User: The target is the bacterial ATP synthase subunit delta.

Target sequence: MKKITAKQYATSLYQAIKEAEGDEQKQKIRNFLEVVKKRKDLKLLKKIFISFTEVYQKEEGILKAEVTFSRDLNSKIKEEVKNWLKDYTGRTATVEEKIDESILGGVIVKFEDTILDASLKNSLKRLQSSLLK

Starting binder: QSERERLRRIARRNKSIAEALIEALEELIEEMEEDGDDDEESEEIIEALKAVIKLAEEFLRAIEKFLKENQ

Every structure and binding outcome here is predicted rather than measured.

What happens with the binder edits E3->R + E27->Y + A56->G?

Model: In the binder's first helix, E3 hydrogen-bonds to target T92 and E27 forms a salt bridge with target R30; in its second, A56 rests against target F49. The combination is strongly disfavored by the calculation, so the starting design remains the reference, our best so far. No reliable binding arrangement emerges, and no single edit can be blamed.

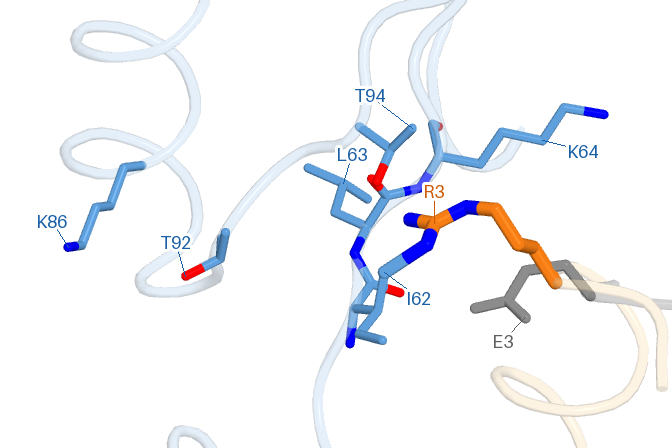
Binder E3->R near target I62, K86 and T92, with the old side chain gray, the new one orange and target residues blue. Each close-up shows one of several predicted models, with close polar atoms joined by dashes; only those that persist from model to model count as bonds in the text.

User: What about L28->I?

Model: Binder L28, in the first helix, lies against target K37 and L42. The variant is predicted to bind more weakly. Isoleucine meets target L33 instead, and binder A56 loses target F49. Branching nearer the backbone probably keeps it from filling leucine's space.

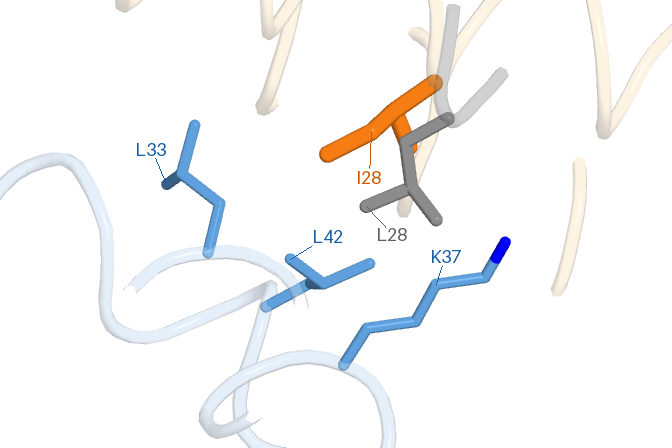
Binder L28->I with target L33, K37 and L42.

User: And A51->I?

Model: Binder A51, in the second helix, has no consistent target partner. The calculation disfavors this edit. Isoleucine does reach target K46, so an added contact is no guarantee of improvement; the contacts leave the decline unexplained.

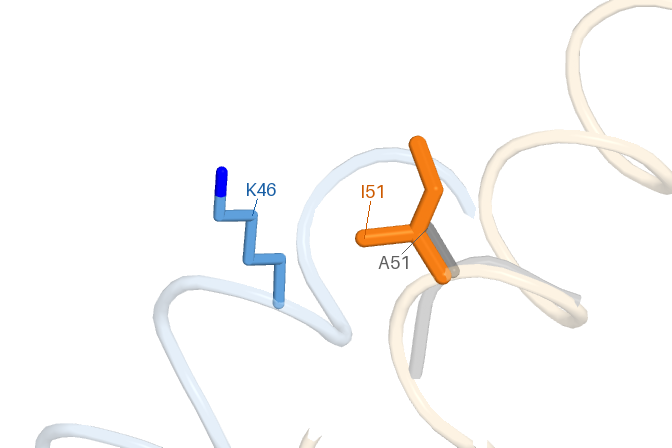
Binder A51->I beside target K46.

User: How does A20->E fare?

Model: Binder A20, in the first helix, sits against target K26. Weaker binding is predicted. Glutamate keeps that contact without forming a salt bridge. Binder L21 and L55 gain target L33 and I50 respectively, but binder N14 loses its hydrogen bond to target Y56. An unpaired charge at the interface may be costly.

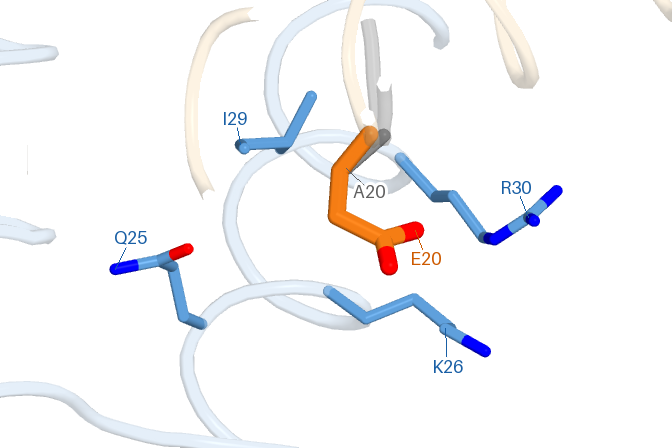
Binder A20->E among target Q25, K26, I29 and R30.

User: What does I45->N do?

Model: Binder I45, in the second helix, touches target L42 and K43. This design is predicted to bind more tightly and becomes the reference. Asparagine retains only target L42, which binder L28 no longer reaches. A polar side chain may suit a partly exposed spot, though the contacts show no clear reason for the gain.

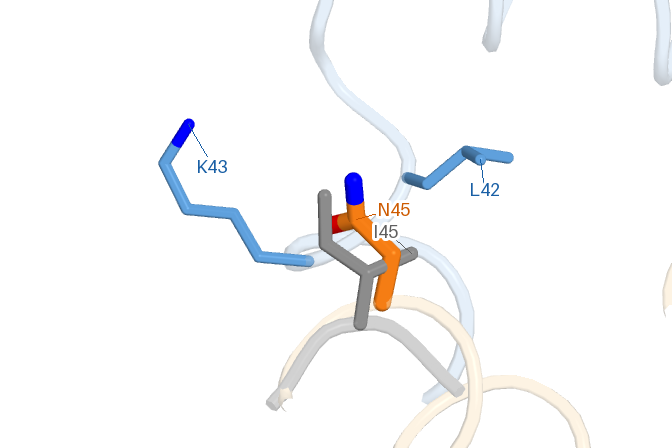
Binder I45->N with target L42 and K43.

User: What follows from A24->G?

Model: Binder A24, in the first helix, only grazes target I29, R30 and L33. Predicted binding is about the same, and the reference stands. Glycine brushes target L33, while binder L21 gains that residue and binder L28 gains target K37. The methyl group seems to contribute little.

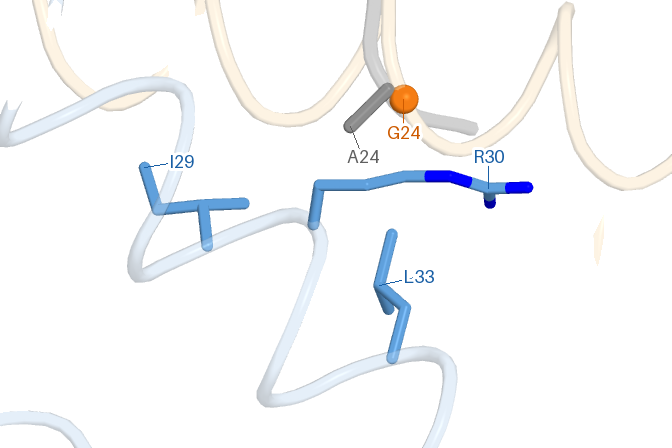
Binder A24->G near target I29, R30 and L33.

User: And E27->Q?

Model: In this reference, binder E27 forms salt bridges with target K26 and R30. The calculation shows no real preference, so glutamate stays. Glutamine hydrogen-bonds to target R30, suggesting that the negative charge is dispensable.

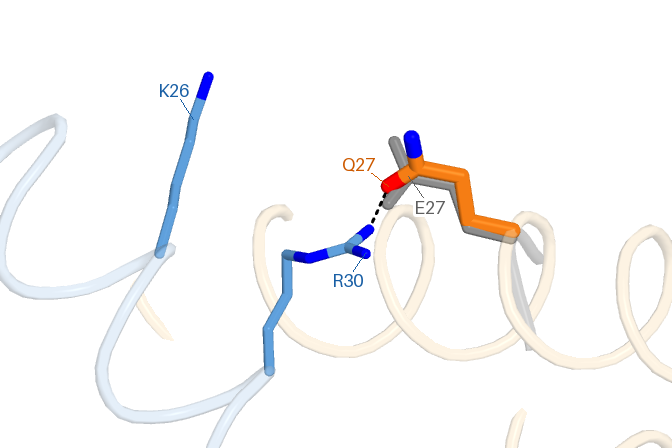
Binder E27->Q with target K26 and R30.

User: What about I17->M on the binder?

Model: This first-helix residue contacts the target's own I17 and Q25. The edit is disfavored by the calculation. Methionine keeps both partners and adds target F52, while binder E3 loses its packing against target T92. A flexible chain may fit less snugly than compact isoleucine.

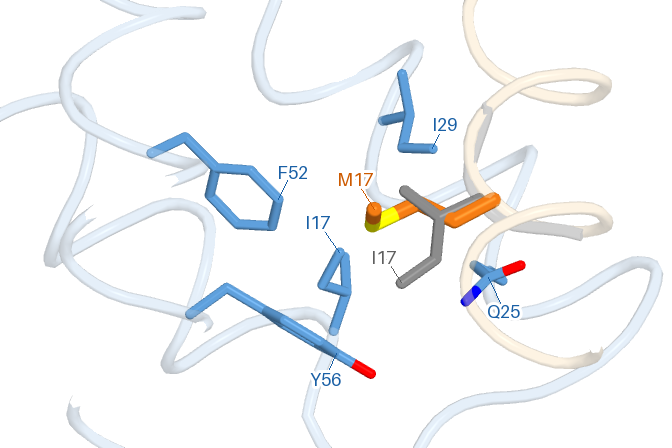
Binder I17->M among target I17, Q25, F52 and Y56.

User: And I17->Y at the same position?

Model: The comparison is again with isoleucine against target I17 and Q25. The tyrosine variant is predicted to bind more weakly. Its ring adds target F52 and Y56, and binder I10 also gains Y56. Both replacements touch more yet fare worse, so shape probably matters more than reach.

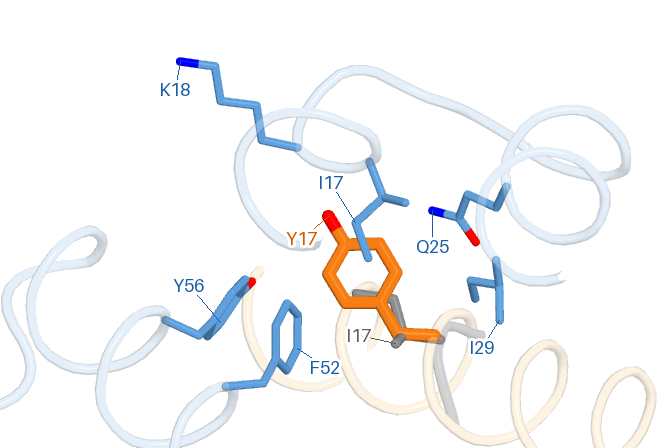
Binder I17->Y among target I17, Q25, F52 and Y56.

User: How does L55->N turn out?

Model: Binder L55, in the second helix, leans on target K46 and F49. Much weaker binding is predicted. Asparagine hardly reaches either, and binder A56 loses target F49, although binder I10 gains target Y56. A short polar group is probably poor cover for an aromatic ring and lysine's hydrocarbon stem.

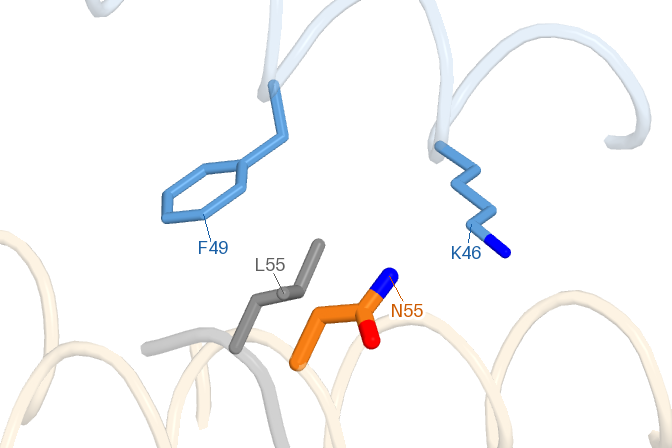
Binder L55->N beside target K46 and F49.

User: What happens with F59->H?

Model: Binder F59, in the second helix, touches target F49 in the starting design but has no stable partner in this reference. The edit is favored by the calculation and joins N45 in a new reference. Histidine settles against target F49 and T53. Binder E3 gains a salt bridge to target K86, and binder I10 gains packing and a backbone hydrogen bond with target Y56. The smaller, more polar ring may let the whole binder seat better.

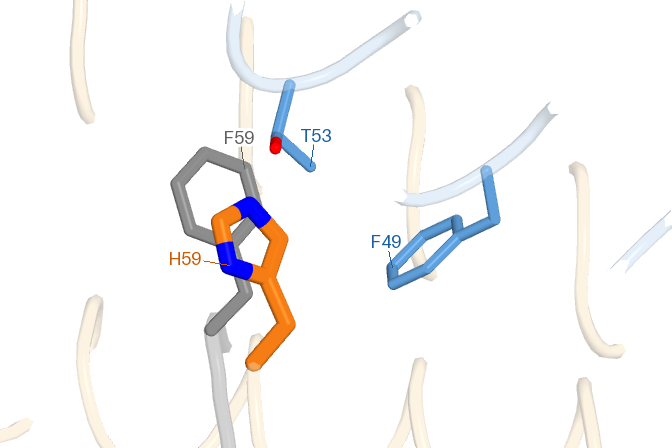
Binder F59->H with target F49 and T53.

User: What about E27->L?

Model: Binder E27 now pairs with target K26. The prediction is essentially unchanged, as is the reference. Leucine skims target R30; binder L21 gains target L33, and binder E3 loses its bridge to target K86. Again, charge at binder position 27 appears optional.

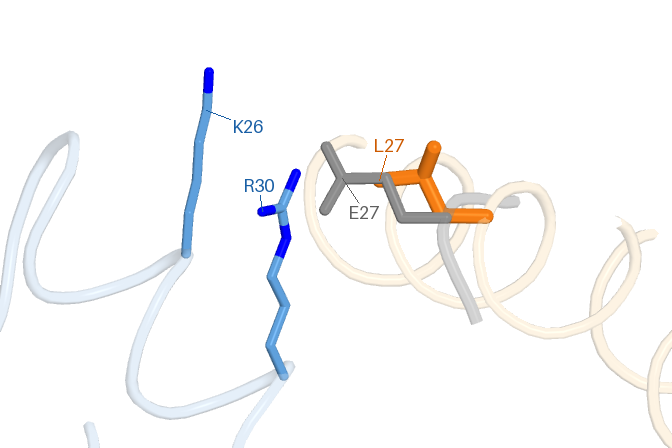
Binder E27->L near target K26 and R30.

User: And E31->G?

Model: Binder E31, in the first helix, forms a salt bridge with target R30 but lies near the like charge of target E34. This round comes out about level, and the edit is not kept. Glycine makes no lasting contact, binder E3 loses its bonds to target K86 and T92, and binder L7 loses target I62. Relief from repulsion may offset these losses.

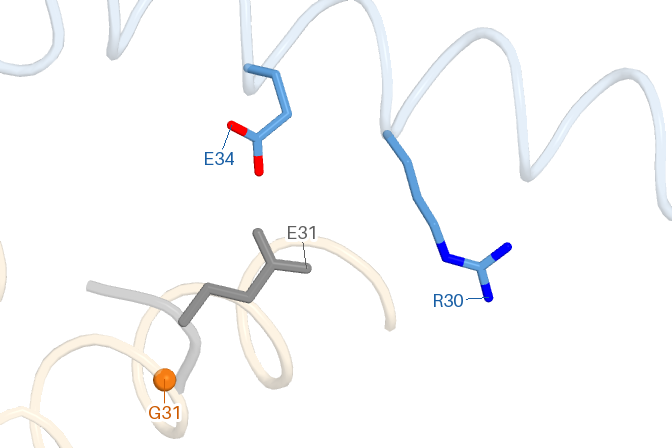
Binder E31->G with target R30 and E34.

User: What does L55->W do?

Model: Binder L55 still rests on target K46 and F49. Predicted binding is similar, so leucine stays. Tryptophan keeps both and adds target I50 and T53. Binder R13 gains hydrogen bonds to the target's A20 backbone and Y56, while binder I10 and N14 lose contacts with Y56. Taken with asparagine, this suggests that hydrophobic coverage matters but extra bulk adds little.

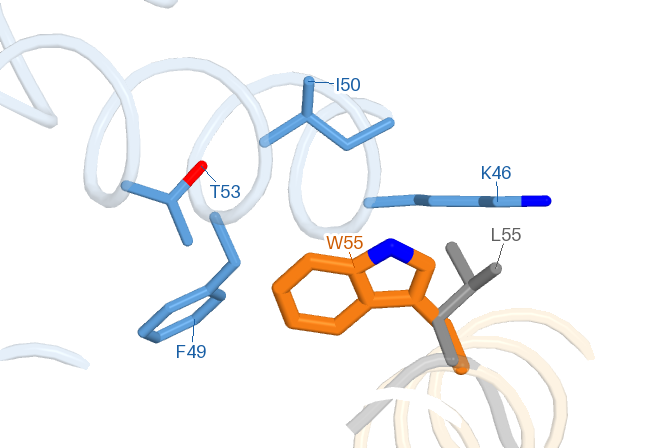
Binder L55->W among target K46, F49, I50 and T53.

User: How about R6->S + L25->Y + I63->L?

Model: In the binder's first helix, R6 hydrogen-bonds to the target's E60 backbone and T92, and L25 touches target L33. Binder I63, in the second, has no regular partner. Together the edits are predicted to give tighter binding, and all three enter the reference.

Binder Y25 keeps target L33, while S6 and L63 make no persistent contact. Binder L28, L49 and A51 gain target L42, L45 and K46 respectively; binder E3 loses its bonds to target K86 and T92, and binder S16 its bond to target Q25. Broader packing may outweigh the lost polar contacts, but no edit can be credited alone.

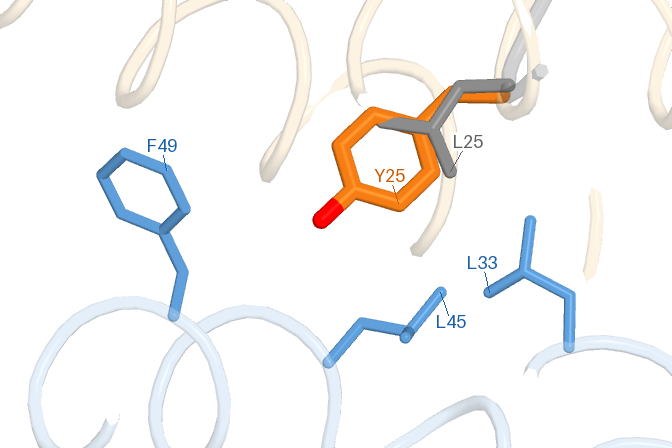
Binder L25->Y with target L33, L45 and F49.

User: And H59->W?

Model: Binder H59 lies against target F49 and T53. The calculation strongly disfavors the edit and finds no dependable placement for the binder. With histidine also preferred to phenylalanine, this site probably has limited room for large hydrophobic rings.

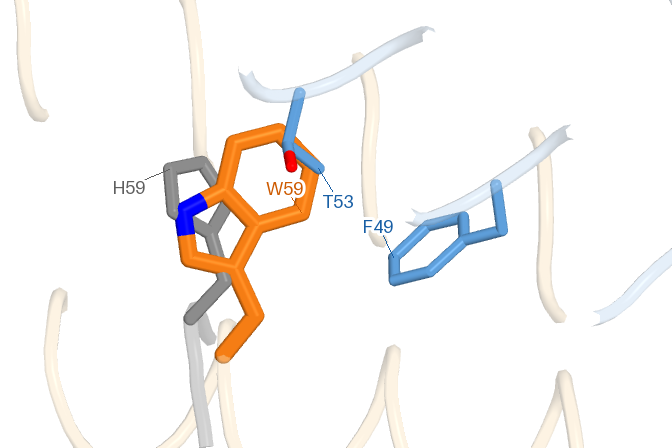
Binder H59->W beside target F49 and T53.

User: What about I10->F + A24->W + A56->D?

Model: Binder I10, in the first helix, contacts target Y56, E60 and I62, with a backbone hydrogen bond to Y56. Binder A24 grazes target I29 and L33, and binder A56 meets target F49. The variant is predicted to bind far more weakly, and its complex is too uncertain to interpret. Crowding or a charge buried against target F49 could be responsible, but the causes cannot be separated.

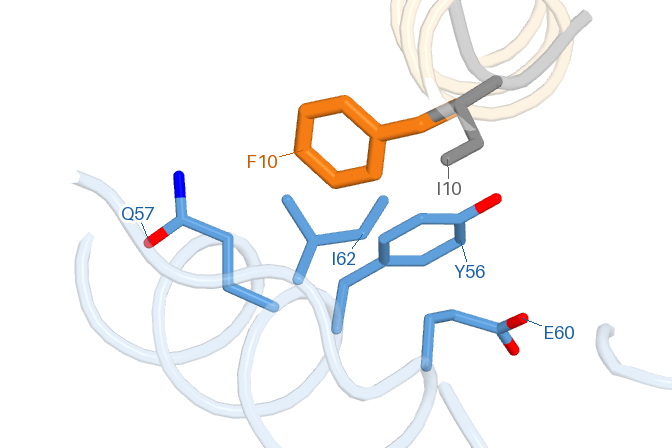
Binder I10->F among target Y56, Q57, E60 and I62.

User: What happens with E31->M?

Model: Binder E31 remains near target E34, now without its salt bridge. This edit is heavily disfavored by the calculation, with no trustworthy bound structure. The contacts do not explain why, especially since glycine is tolerated here in an earlier reference.

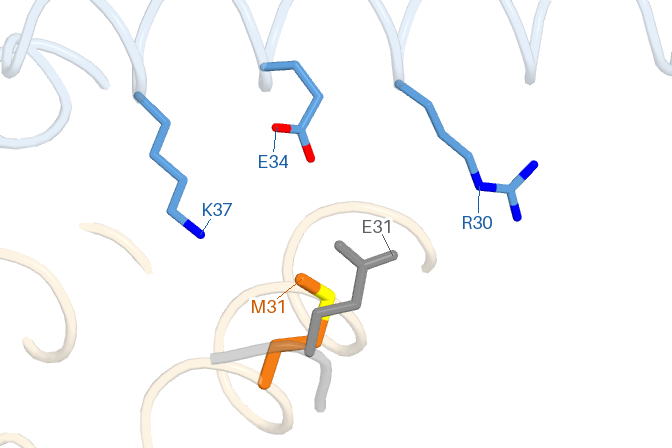
Binder E31->M near target R30, E34 and K37.

User: Which design is best overall, and what does this target want?

Model: The best carries R6->S + L25->Y + I45->N + F59->H + I63->L. It is predicted to bind far more tightly than the start, with a confidently modelled interface.

Final binder: QSERESLRRIARRNKSIAEALIEAYEELIEEMEEDGDDDEESEENIEALKAVIKLAEEHLRALEKFLKENQ

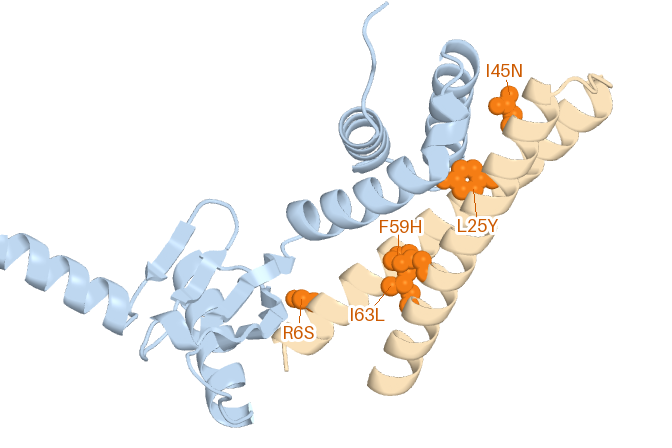
The whole final complex, with the target pale blue, the binder pale orange and side chains that differ from the start as orange spheres.

The predictions favor two helices covering a largely hydrophobic surface. On the binder's first helix, nonpolar L7 and I10 cover target I62, while I10, N14 and I17 surround target Y56. Binder L21, Y25 and L28 continue the strip over target I29, L33 and L42. Isoleucine is preferred at binder position 17 and leucine at 28.

On the second helix, binder V52, L55, A56 and H59 gather around target F49. The predictions favor a sizeable hydrophobic side chain at 55, histidine over larger rings at 59, and polar asparagine over isoleucine at 45. Binder R13, E23 and E41 form modelled salt bridges with target E60, K26 and K40, though their importance is untested and the bridges from binder E27 appear replaceable.

In the binder, the calculation argues against glutamate at 20, methionine at 31, isoleucine at 51 and a small polar residue at 55. Keeping I10 and A56 is prudent, although they change only in combined edits. Overall, the predictions favor side chains that fit their space over ones that simply touch more of the target.